# Substitutions in a minibinder against 2,3-dihydroxy-2,3-dihydro-phenylpropionate dehydrogenase

The starting design is a 68-residue minibinder modelled against 2,3-dihydroxy-2,3-dihydro-phenylpropionate dehydrogenase from Enterobacteriaceae. All structures and binding effects here are computed, and none comes from experiment.

Target sequence: MSDLHNESIFITGGGSGLGLALVERFIEEGAQVATLELSAAKVASLRQRFGEHILAVEGNVTCYADYQRAVDQILTRSGKLDCFIGNAGIWDHNASLVNTPAERLETGFHELFNVNVLGYLLGAKACAPALIASEGSMIFTLSMADISSSTLTGA

Starting binder sequence: MLLKFIIERPDDTYYIIEIDLDKYKEKQSGKNPQFTLVIKFDKKGNAKAFLFSDKGELLEEQDAKPEN

Predicted structure:
Amino acid sequence: MSDLHNESIFITGGGSGLGLALVERFIEEGAQVATLELSAAKVASLRQRFGEHILAVEGNVTCYADYQRAVDQILTRSGKLDCFIGNAGIWDHNASLVNTPAERLETGFHELFNVNVLGYLLGAKACAPALIASEGSMIFTLSMADISSSTLTGA
Amino acid sequence: MLLKFIIERPDDTYYIIEIDLDKYKEKQSGKNPQFTLVIKFDKKGNAKAFLFSDKGELLEEQDAKPEN
């Protein structure tokens, strides 16, 4: 008996790393899973691998309209949204500051902040009405390296 | 660092959830502490926030009632 039967789950970054592992596990548990992916190749791979069990939407987590389109498709498919998971790929690259060339640290730092934090905020905004209606949940993975930047900490 | 989530409701009220991650630096494993934030909406129209460590320990729990 699956533990997530008929649960509607939207996770960002489901095409690789931890996100893909979560997608696979949620589908195994009977959930209806959707993901927002920037890469058309990853979207195609997800559709080929999981078929009708995945709603893979091509879009950018820094683009609110892409979130709105994904949520509309989720609601058309499942009638509700039970859980939004803000999964930033930089958890898999938590050492991004360590592996980033020194001359690109300042620029790379702002790019990482914009993708992670903006993506979480836009996802929360787009999903909140549906999640409030379903009495559902939002889940965010947070790293001090991602959000404790000198810009964020106000130092 | 202070994180502030303002979540708008359909009736133009808001949930406000604030978390200061610096309070928990010593309780983390590893060099880059990681956290999980869960926000749960309930049938009474409230939201509840839970902050967990990378070991799954509950660090903080707060209730947020709609404001305005």
């Amino acid at each position: 008996m699956s533990d997530l039967h008929n649960e509607s789950i939207f996770i960002t970054g489901g095409g690789s790393g931890l996100g893909l592992a979560l997608v696979e596990r949620f589908i195994e548990e009977g959930a209806q899973v959707a993901t927002l992916e920037l890469s058309a190749a990853k979207v195609a791979s997800l559709r080929q691998r999981f078929g009708e069990h995945i709603l893979a939407v091509e879009g950018n987590v820094t683009c609110y309209a892409d979130y709105q389109r994904a949520v509309d498709q989720i609601l058309t498919r499942s009638g509700k949204l039970d859980c939004f998971i803000g999964n930033a790929g930089i958890w898999d690259h938590n050492a991004s500051l360590v592996n980033t060339p020194a001359e690109r640290l300042e620029t790379g730092f702002h790019e990482l902040f914009n993708v992670n934090v903006l993506g979480y905020l836009l996802g929360a905004k787009a999903c909140a009405p549906a999640l409030i209606a379903s009495e559902g949940s939002m889940i965010f993975t947070l790293s001090m390296a991602d959000i404790s930047s000198s810009t964020l900490t106000g130092a | 660092m202070l994180l502030k989530f303002i979540i708008e409701r359909p009736d133009d009220t808001y949930y406000i959830i604030e978390i200061d991650l610096d309070k928990y630096k010593e309780k983390q494993s590893g060099k880059n502490p990681q956290f999980t934030l869960v926000i749960k909406f309930d049938k009474k129209g409230n939201a509840k926030a839970f902050l967990f460590s990378d070991k799954g320990e509950l660090l903080e729990e707060q209730d947020a009632k709609p404001e305005n």

The binder's third strand pairs with a target strand: binder F35, L37, I39 and F41 make backbone hydrogen bonds to target L142, F140, M138 and G136, respectively. Binder F41 also rests against target L131, I132 and M138. From the binder's first strand, L3 touches target L142, F5 touches target L121 and F140, and I7 touches target M138. Binder Y15 meets target I132, and binder L21 meets target M144.

All substitutions are in the binder. Each design is built on and compared with the parent sequence, meaning the best one so far.

## 1. F35V+I39V+F41H+K43Q

F35V+I39V+F41H+K43Q is predicted to weaken binding sharply. In the parent sequence, positions 35, 39 and 41 pair with the target strand, and K43 lies against target E135. The variant has no reliable docked position, so its contacts cannot be read and no single substitution can be blamed.

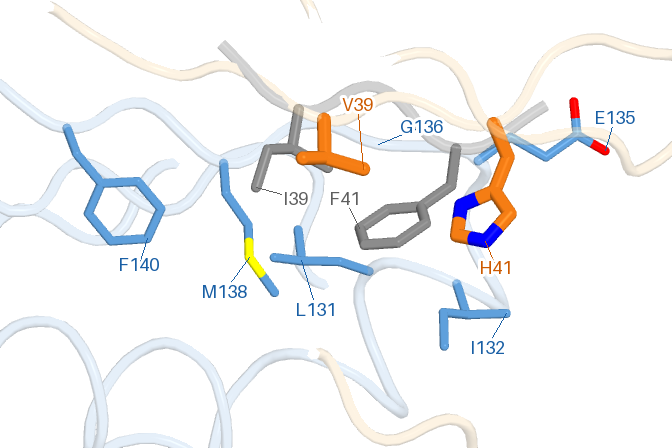
F41H and I39V, laid onto the parent's pose, near target L131, I132 and M138, with old side chains gray, new ones orange and target residues blue. The close-ups each come from a single predicted structure, whose polar contacts are dashed; the text follows the consensus of the predictions, so the two can differ.

## 2. R9K+L21Y+I39E+F41L

With R9K+L21Y+I39E+F41L, the modelled interaction gets much weaker. E39 and L41 keep their backbone bonds, but L41 holds only target L131, losing I132 and M138. The binder shifts: Y21 trades target M144 for L18, and K9 grazes target D3 instead of I132. A smaller side chain at 41 and a charge at 39 may both suit this nonpolar surface poorly.

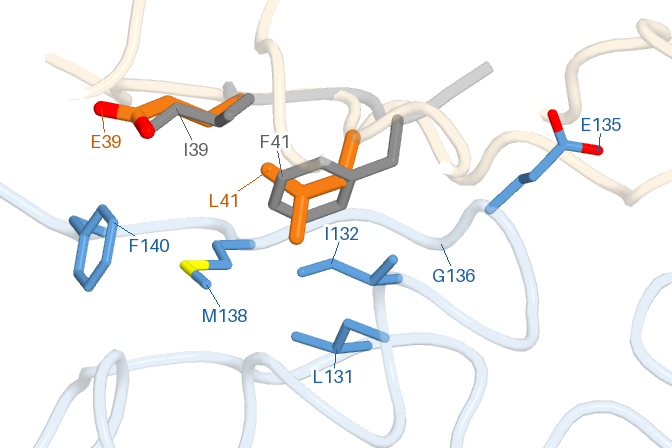
F41L and I39E near target L131, I132, M138 and F140.

## 3. F5Y+L37F+I39L+F41I

A large loss of binding is predicted for F5Y+L37F+I39L+F41I. Binder F5 and L37 originally share target F140, while I39 and F41 continue the strand pairing. The replacements are all largely hydrophobic, yet no dependable pose emerges, suggesting that shape matters as well as chemical class.

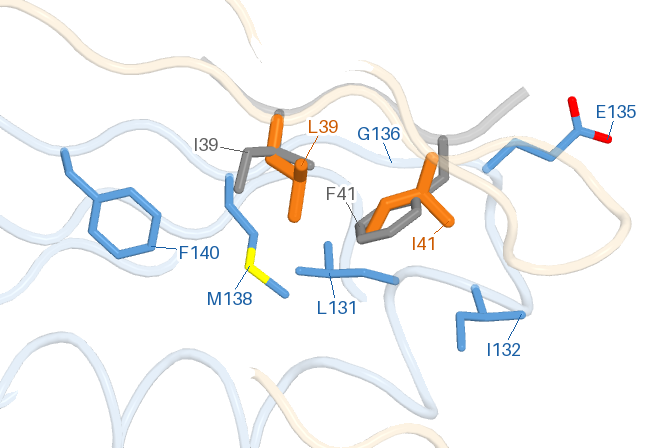
F41I and I39L with target L131, I132, M138 and F140.

## 4. L37I

L37I alone is predicted to weaken binding. The backbone bond to target F140 survives, but side-chain packing against that residue disappears. Isoleucine is the same size as leucine but branches closer to the backbone, which probably leaves it less able to reach the ring.

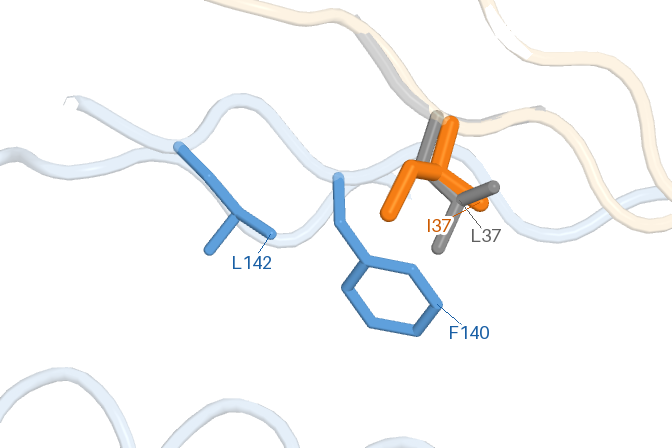
L37I beside target F140 and L142.

## 5. L37Q

The modelled interaction becomes far weaker with L37Q. Glutamine likewise keeps the backbone bond to target F140 and loses the packing. The binder also shifts, bringing its I39 against target F140 and parting its N32 and Q34 from target A145 and S143. A polar amide among nonpolar side chains plausibly costs more than the change of shape in L37I.

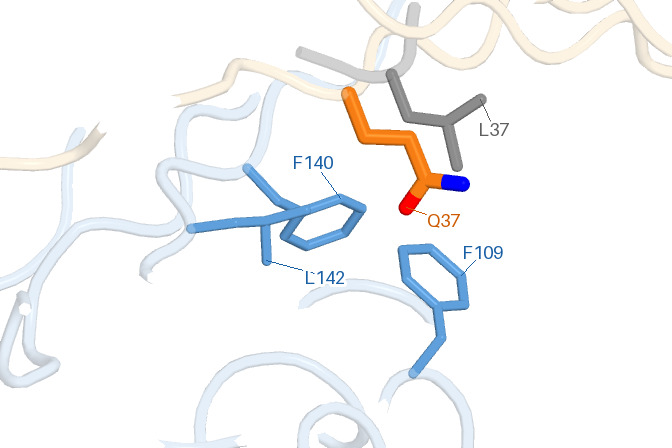
L37Q with target F109, F140 and L142.

## 6. M1I+L3T+L21V+F41Y

M1I+L3T+L21V+F41Y is predicted to weaken binding greatly. Y41 retains the contacts of phenylalanine, and V21 still meets target M144. The visible changes centre on the first strand: T3 gives up target L142 and only brushes I147, while binder F5 moves from target L121 and F140 to L142. I1, where methionine had no stable partner, just skims target S148. Lost nonpolar packing may contribute, though no substitution is isolated.

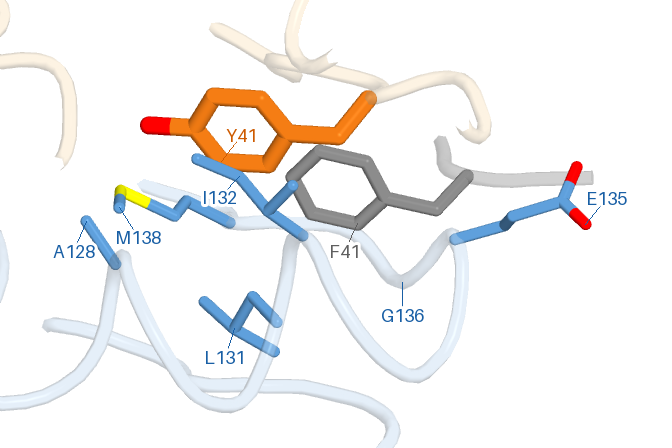
F41Y near target L131, I132 and M138.

## 7. M1P

M1P is predicted to strengthen binding. Where methionine makes no lasting contact, proline settles against target M144, I147 and S148, and binder N32 gains a hydrogen bond to the backbone of target A145. The compact, rigid ring probably fits this patch with less loss of freedom than a flexible side chain. M1P is carried forward into the parent sequence.

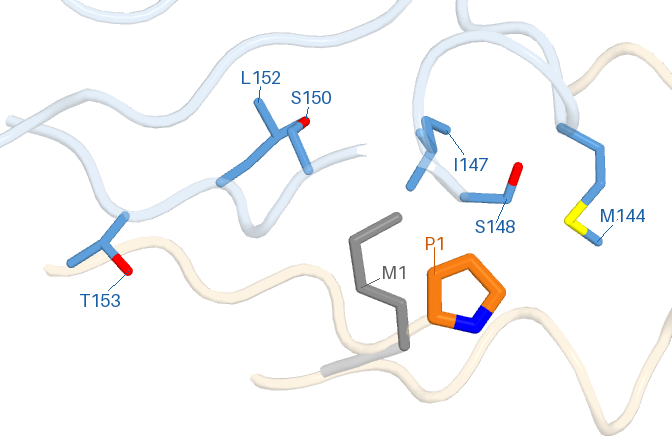
M1P beside target M144, I147 and S148.

## 8. I6K+D22E+P33V+I39G

For I6K+D22E+P33V+I39G, the modelled interaction gets much weaker. In the current parent sequence, I6 lies on target T153 and bonds to the backbone of target G154 and A155; K6 loses these and only grazes target L121. V33 keeps proline's backbone bond to target M144 but not its packing, and E22 loses a faint touch on the same residue. G39 still pairs with target M138, although glycine generally destabilizes strands. The damage may have several sources.

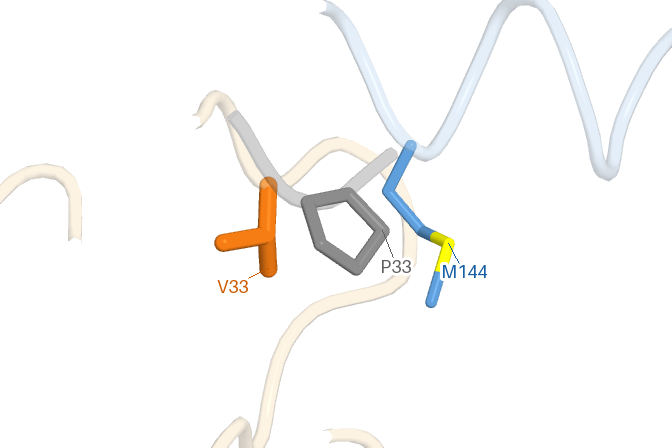
P33V beside target M144.

## 9. F5Y+E8K+P33W+F35A

F5Y+E8K+P33W+F35A is predicted to weaken binding. Y5 leaves target F140, and K8 loses the backbone bond to target A155. W33 no longer bonds to or rests on target M144, while A35 keeps its backbone bond to target L142 but cannot reach M144. The binder shifts, and its P1 also leaves target M144 and I147. Uncovering that methionine is a plausible part of the cost.

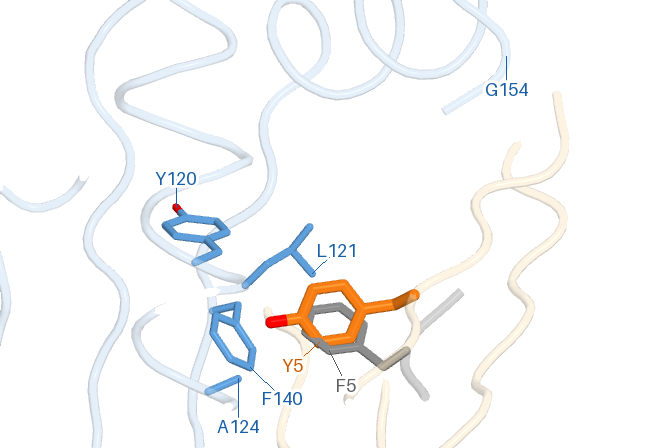
F5Y near target Y120, L121, A124 and F140.

## 10. F35W

F35W leaves predicted binding about the same. Tryptophan keeps the backbone bond to target L142 and the packing on target M144, and adds side-chain contact with L142. Binder L21 meanwhile loses target M144, so the changes may cancel. The position accepts a larger ring, but the parent sequence stays unchanged.

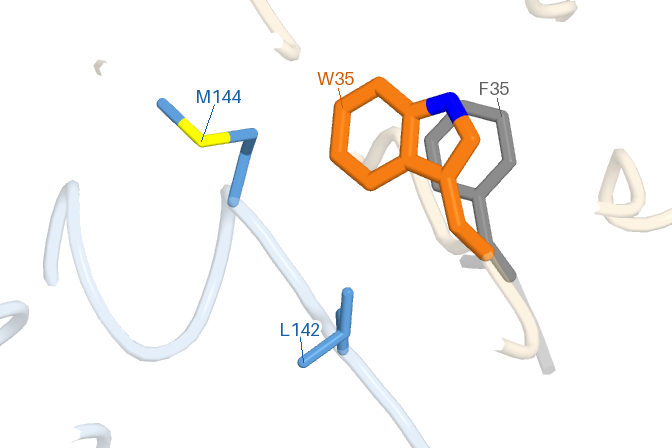
F35W beside target L142 and M144.

## 11. F41L

The modelled interaction gets weaker with F41L alone. Leucine keeps the backbone bond to target G136 and still meets target L131 and I132, but misses M138. Binder Y15 also loses target I132, while binder I39 gains target F140. A flat ring seems to span this patch better than a branched aliphatic side chain.

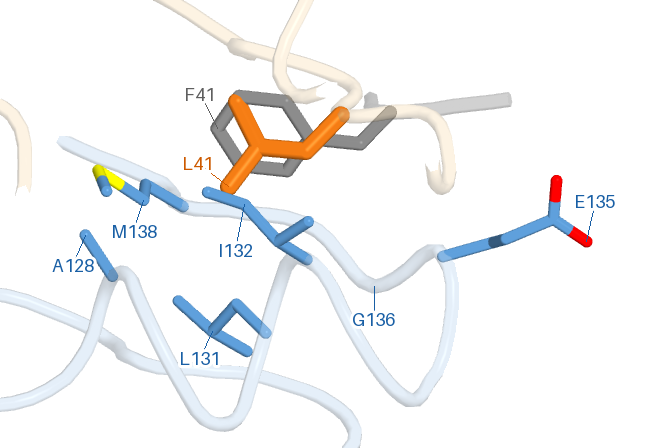
F41L near target L131, I132, G136 and M138.

## 12. K4Y

K4Y is predicted to weaken binding. K4 makes a backbone hydrogen bond to L152 in the target's C-terminal tail, whereas Y4 has no persistent target contact. Tyrosine has the same backbone groups, so the effect is presumably indirect, and the contacts do not show its cause.

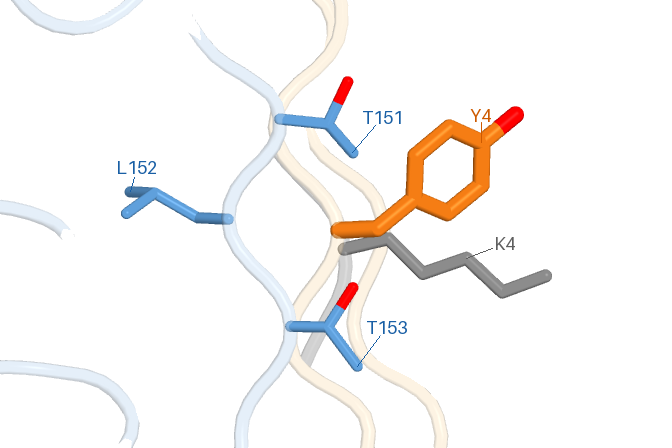
K4Y near target T151, L152 and T153.

## 13. P1D+L2Y+L3W+L37M

Binding is predicted to weaken substantially with P1D+L2Y+L3W+L37M. D1 loses proline's contacts with target M144, I147 and S148, as might be expected of a charge on a mostly nonpolar patch. Position 2 stays out of contact, and M37 keeps the backbone bond to target F140. The binder adopts a different pose, with position 3 moving from target L152 to L18, L22 and T141, which obscures the individual effects.

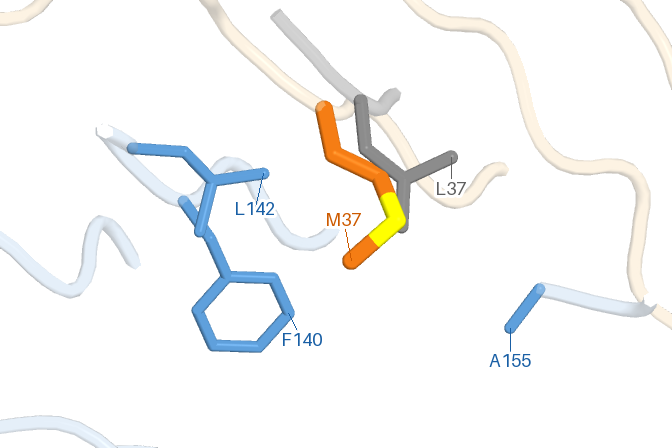
L37M with target F140, L142 and A155.

## 14. I6S+Q34T+V38Y+K40L

I6S+Q34T+V38Y+K40L makes the modelled interaction far weaker. S6 loses isoleucine's hold on target T153, G154 and A155, and T34 only skims target S143, where glutamine packed. Y38 still rests on target I139, while L40 exchanges a hydrogen bond to the backbone of target E135 for contact with target S137. The pose shifts too. As in design 8, a polar residue at 6 accompanies release of the tail, but neither design tests it alone.

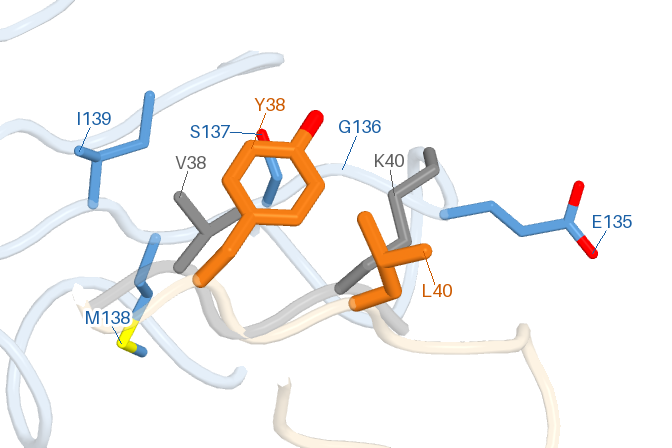
V38Y and K40L near target E135, S137 and I139.

## 15. R9I+K25R+F35W+F41H

With R9I+K25R+F35W+F41H, the modelled interaction gets stronger. Where arginine only brushes target I132, I9 packs against both A128 and I132 on the target helix. R25 keeps lysine's contact with target M144, and W35 again adds packing on target L142. H41 gives up target L131 but retains I132 and M138, and supplements the strand pairing with a further hydrogen bond to the backbone of target G136. Binder L3, F5 and I7 gain target I147, L142 and A124, respectively, while binder Y15 loses target I132.

F35W was neutral alone, so the nonpolar contact at 9 and the polar ring at 41 are plausible contributors, though neither addition is isolated. F41H also appears in design 1, so its context evidently matters. All four substitutions enter the parent sequence.

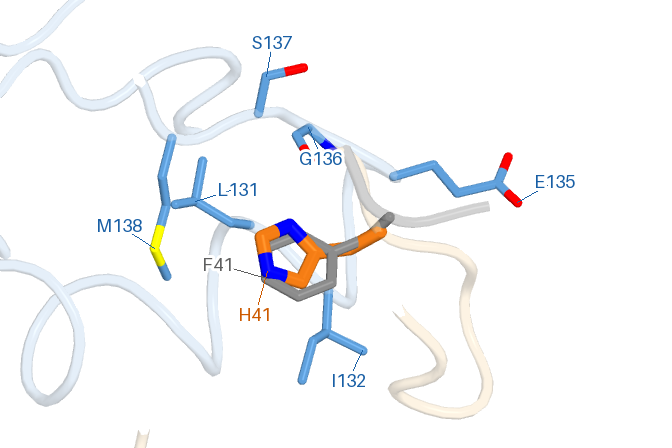
F41H near target I132, G136 and M138.

## 16. Q34E

Predicted binding is essentially unchanged by Q34E. Glutamine rests on target S143, whereas glutamate only lightly touches target L142 and S143. That packing appears to contribute little, and the charge is tolerated. The parent sequence keeps Q34.

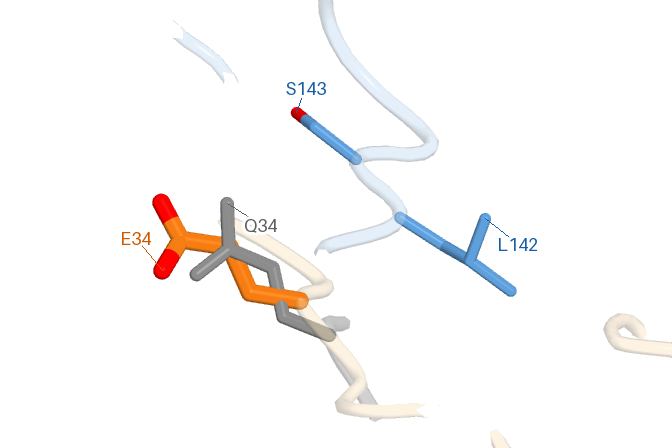
Q34E beside target L142 and S143.

## 17. H41L

H41L is predicted to weaken binding. Leucine regains target L131 and keeps the strand pairing, but loses target M138 and the additional hydrogen bond to target G136. Binder I9 also parts from target I132. Leucine now trails both phenylalanine and histidine in single substitutions, missing M138 each time, which supports a preference for a ring here.

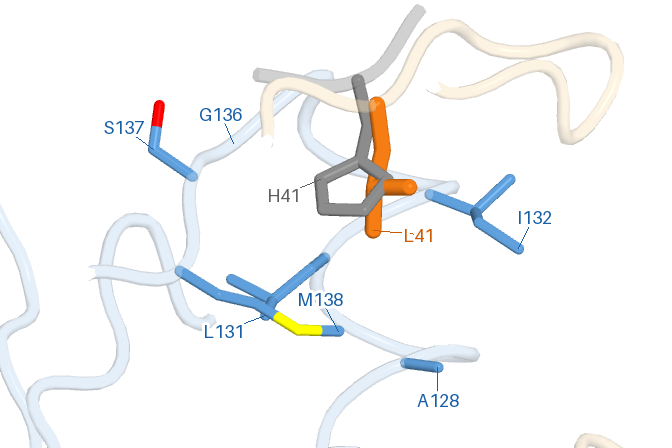
H41L near target L131, I132, G136 and M138.

## The resulting design

Design 15 is the best overall, carrying M1P+R9I+K25R+F35W+F41H. Its interface is modelled with confidence, and it is predicted to bind far more strongly than the starting design.

Final binder sequence: PLLKFIIEIPDDTYYIIEIDLDKYREKQSGKNPQWTLVIKHDKKGNAKAFLFSDKGELLEEQDAKPEN

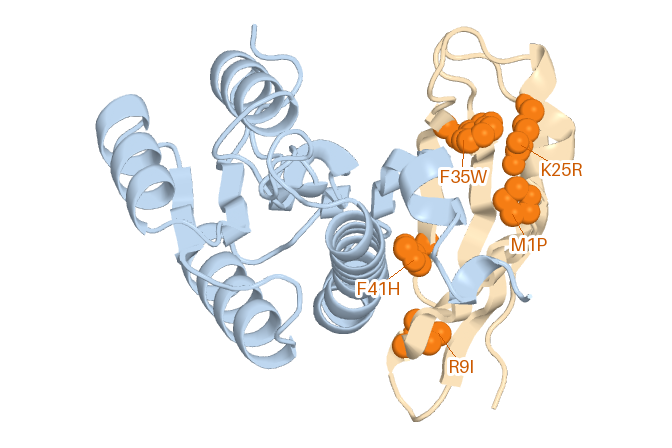
The final complex, with the target pale blue, the binder pale orange and side chains that differ from the start as orange spheres.

## What this target wants from a binder

The predictions favor a binder strand that pairs with target G136 to M144, using binder positions 33, 35, 37, 39 and 41. Backbone bonds persist in many designs with weaker predicted binding, so the side chains must fit too. Leucine is favored at 37, against target F140. Position 41 favors a ring that reaches target I132 and M138, either phenylalanine or, in the final combination, histidine. Position 35 accepts phenylalanine or tryptophan over target M144, and 34 accepts glutamine or glutamate.

Proline at 1, against target M144 and I147, is the only predicted gain traced to a single substitution. The best model also places nonpolar L3, F5, I7 and I9 along the target's hydrophobic surface and pairs binder E8 with target K125 in a salt bridge, though these are not tested individually.

The predictions argue most directly against isoleucine or glutamine at 37, leucine at 41 and tyrosine at 4. They also suggest caution with a charge at 1, polar residues at 6 and replacements for F5, P33 or I39, but that evidence comes only from combined substitutions.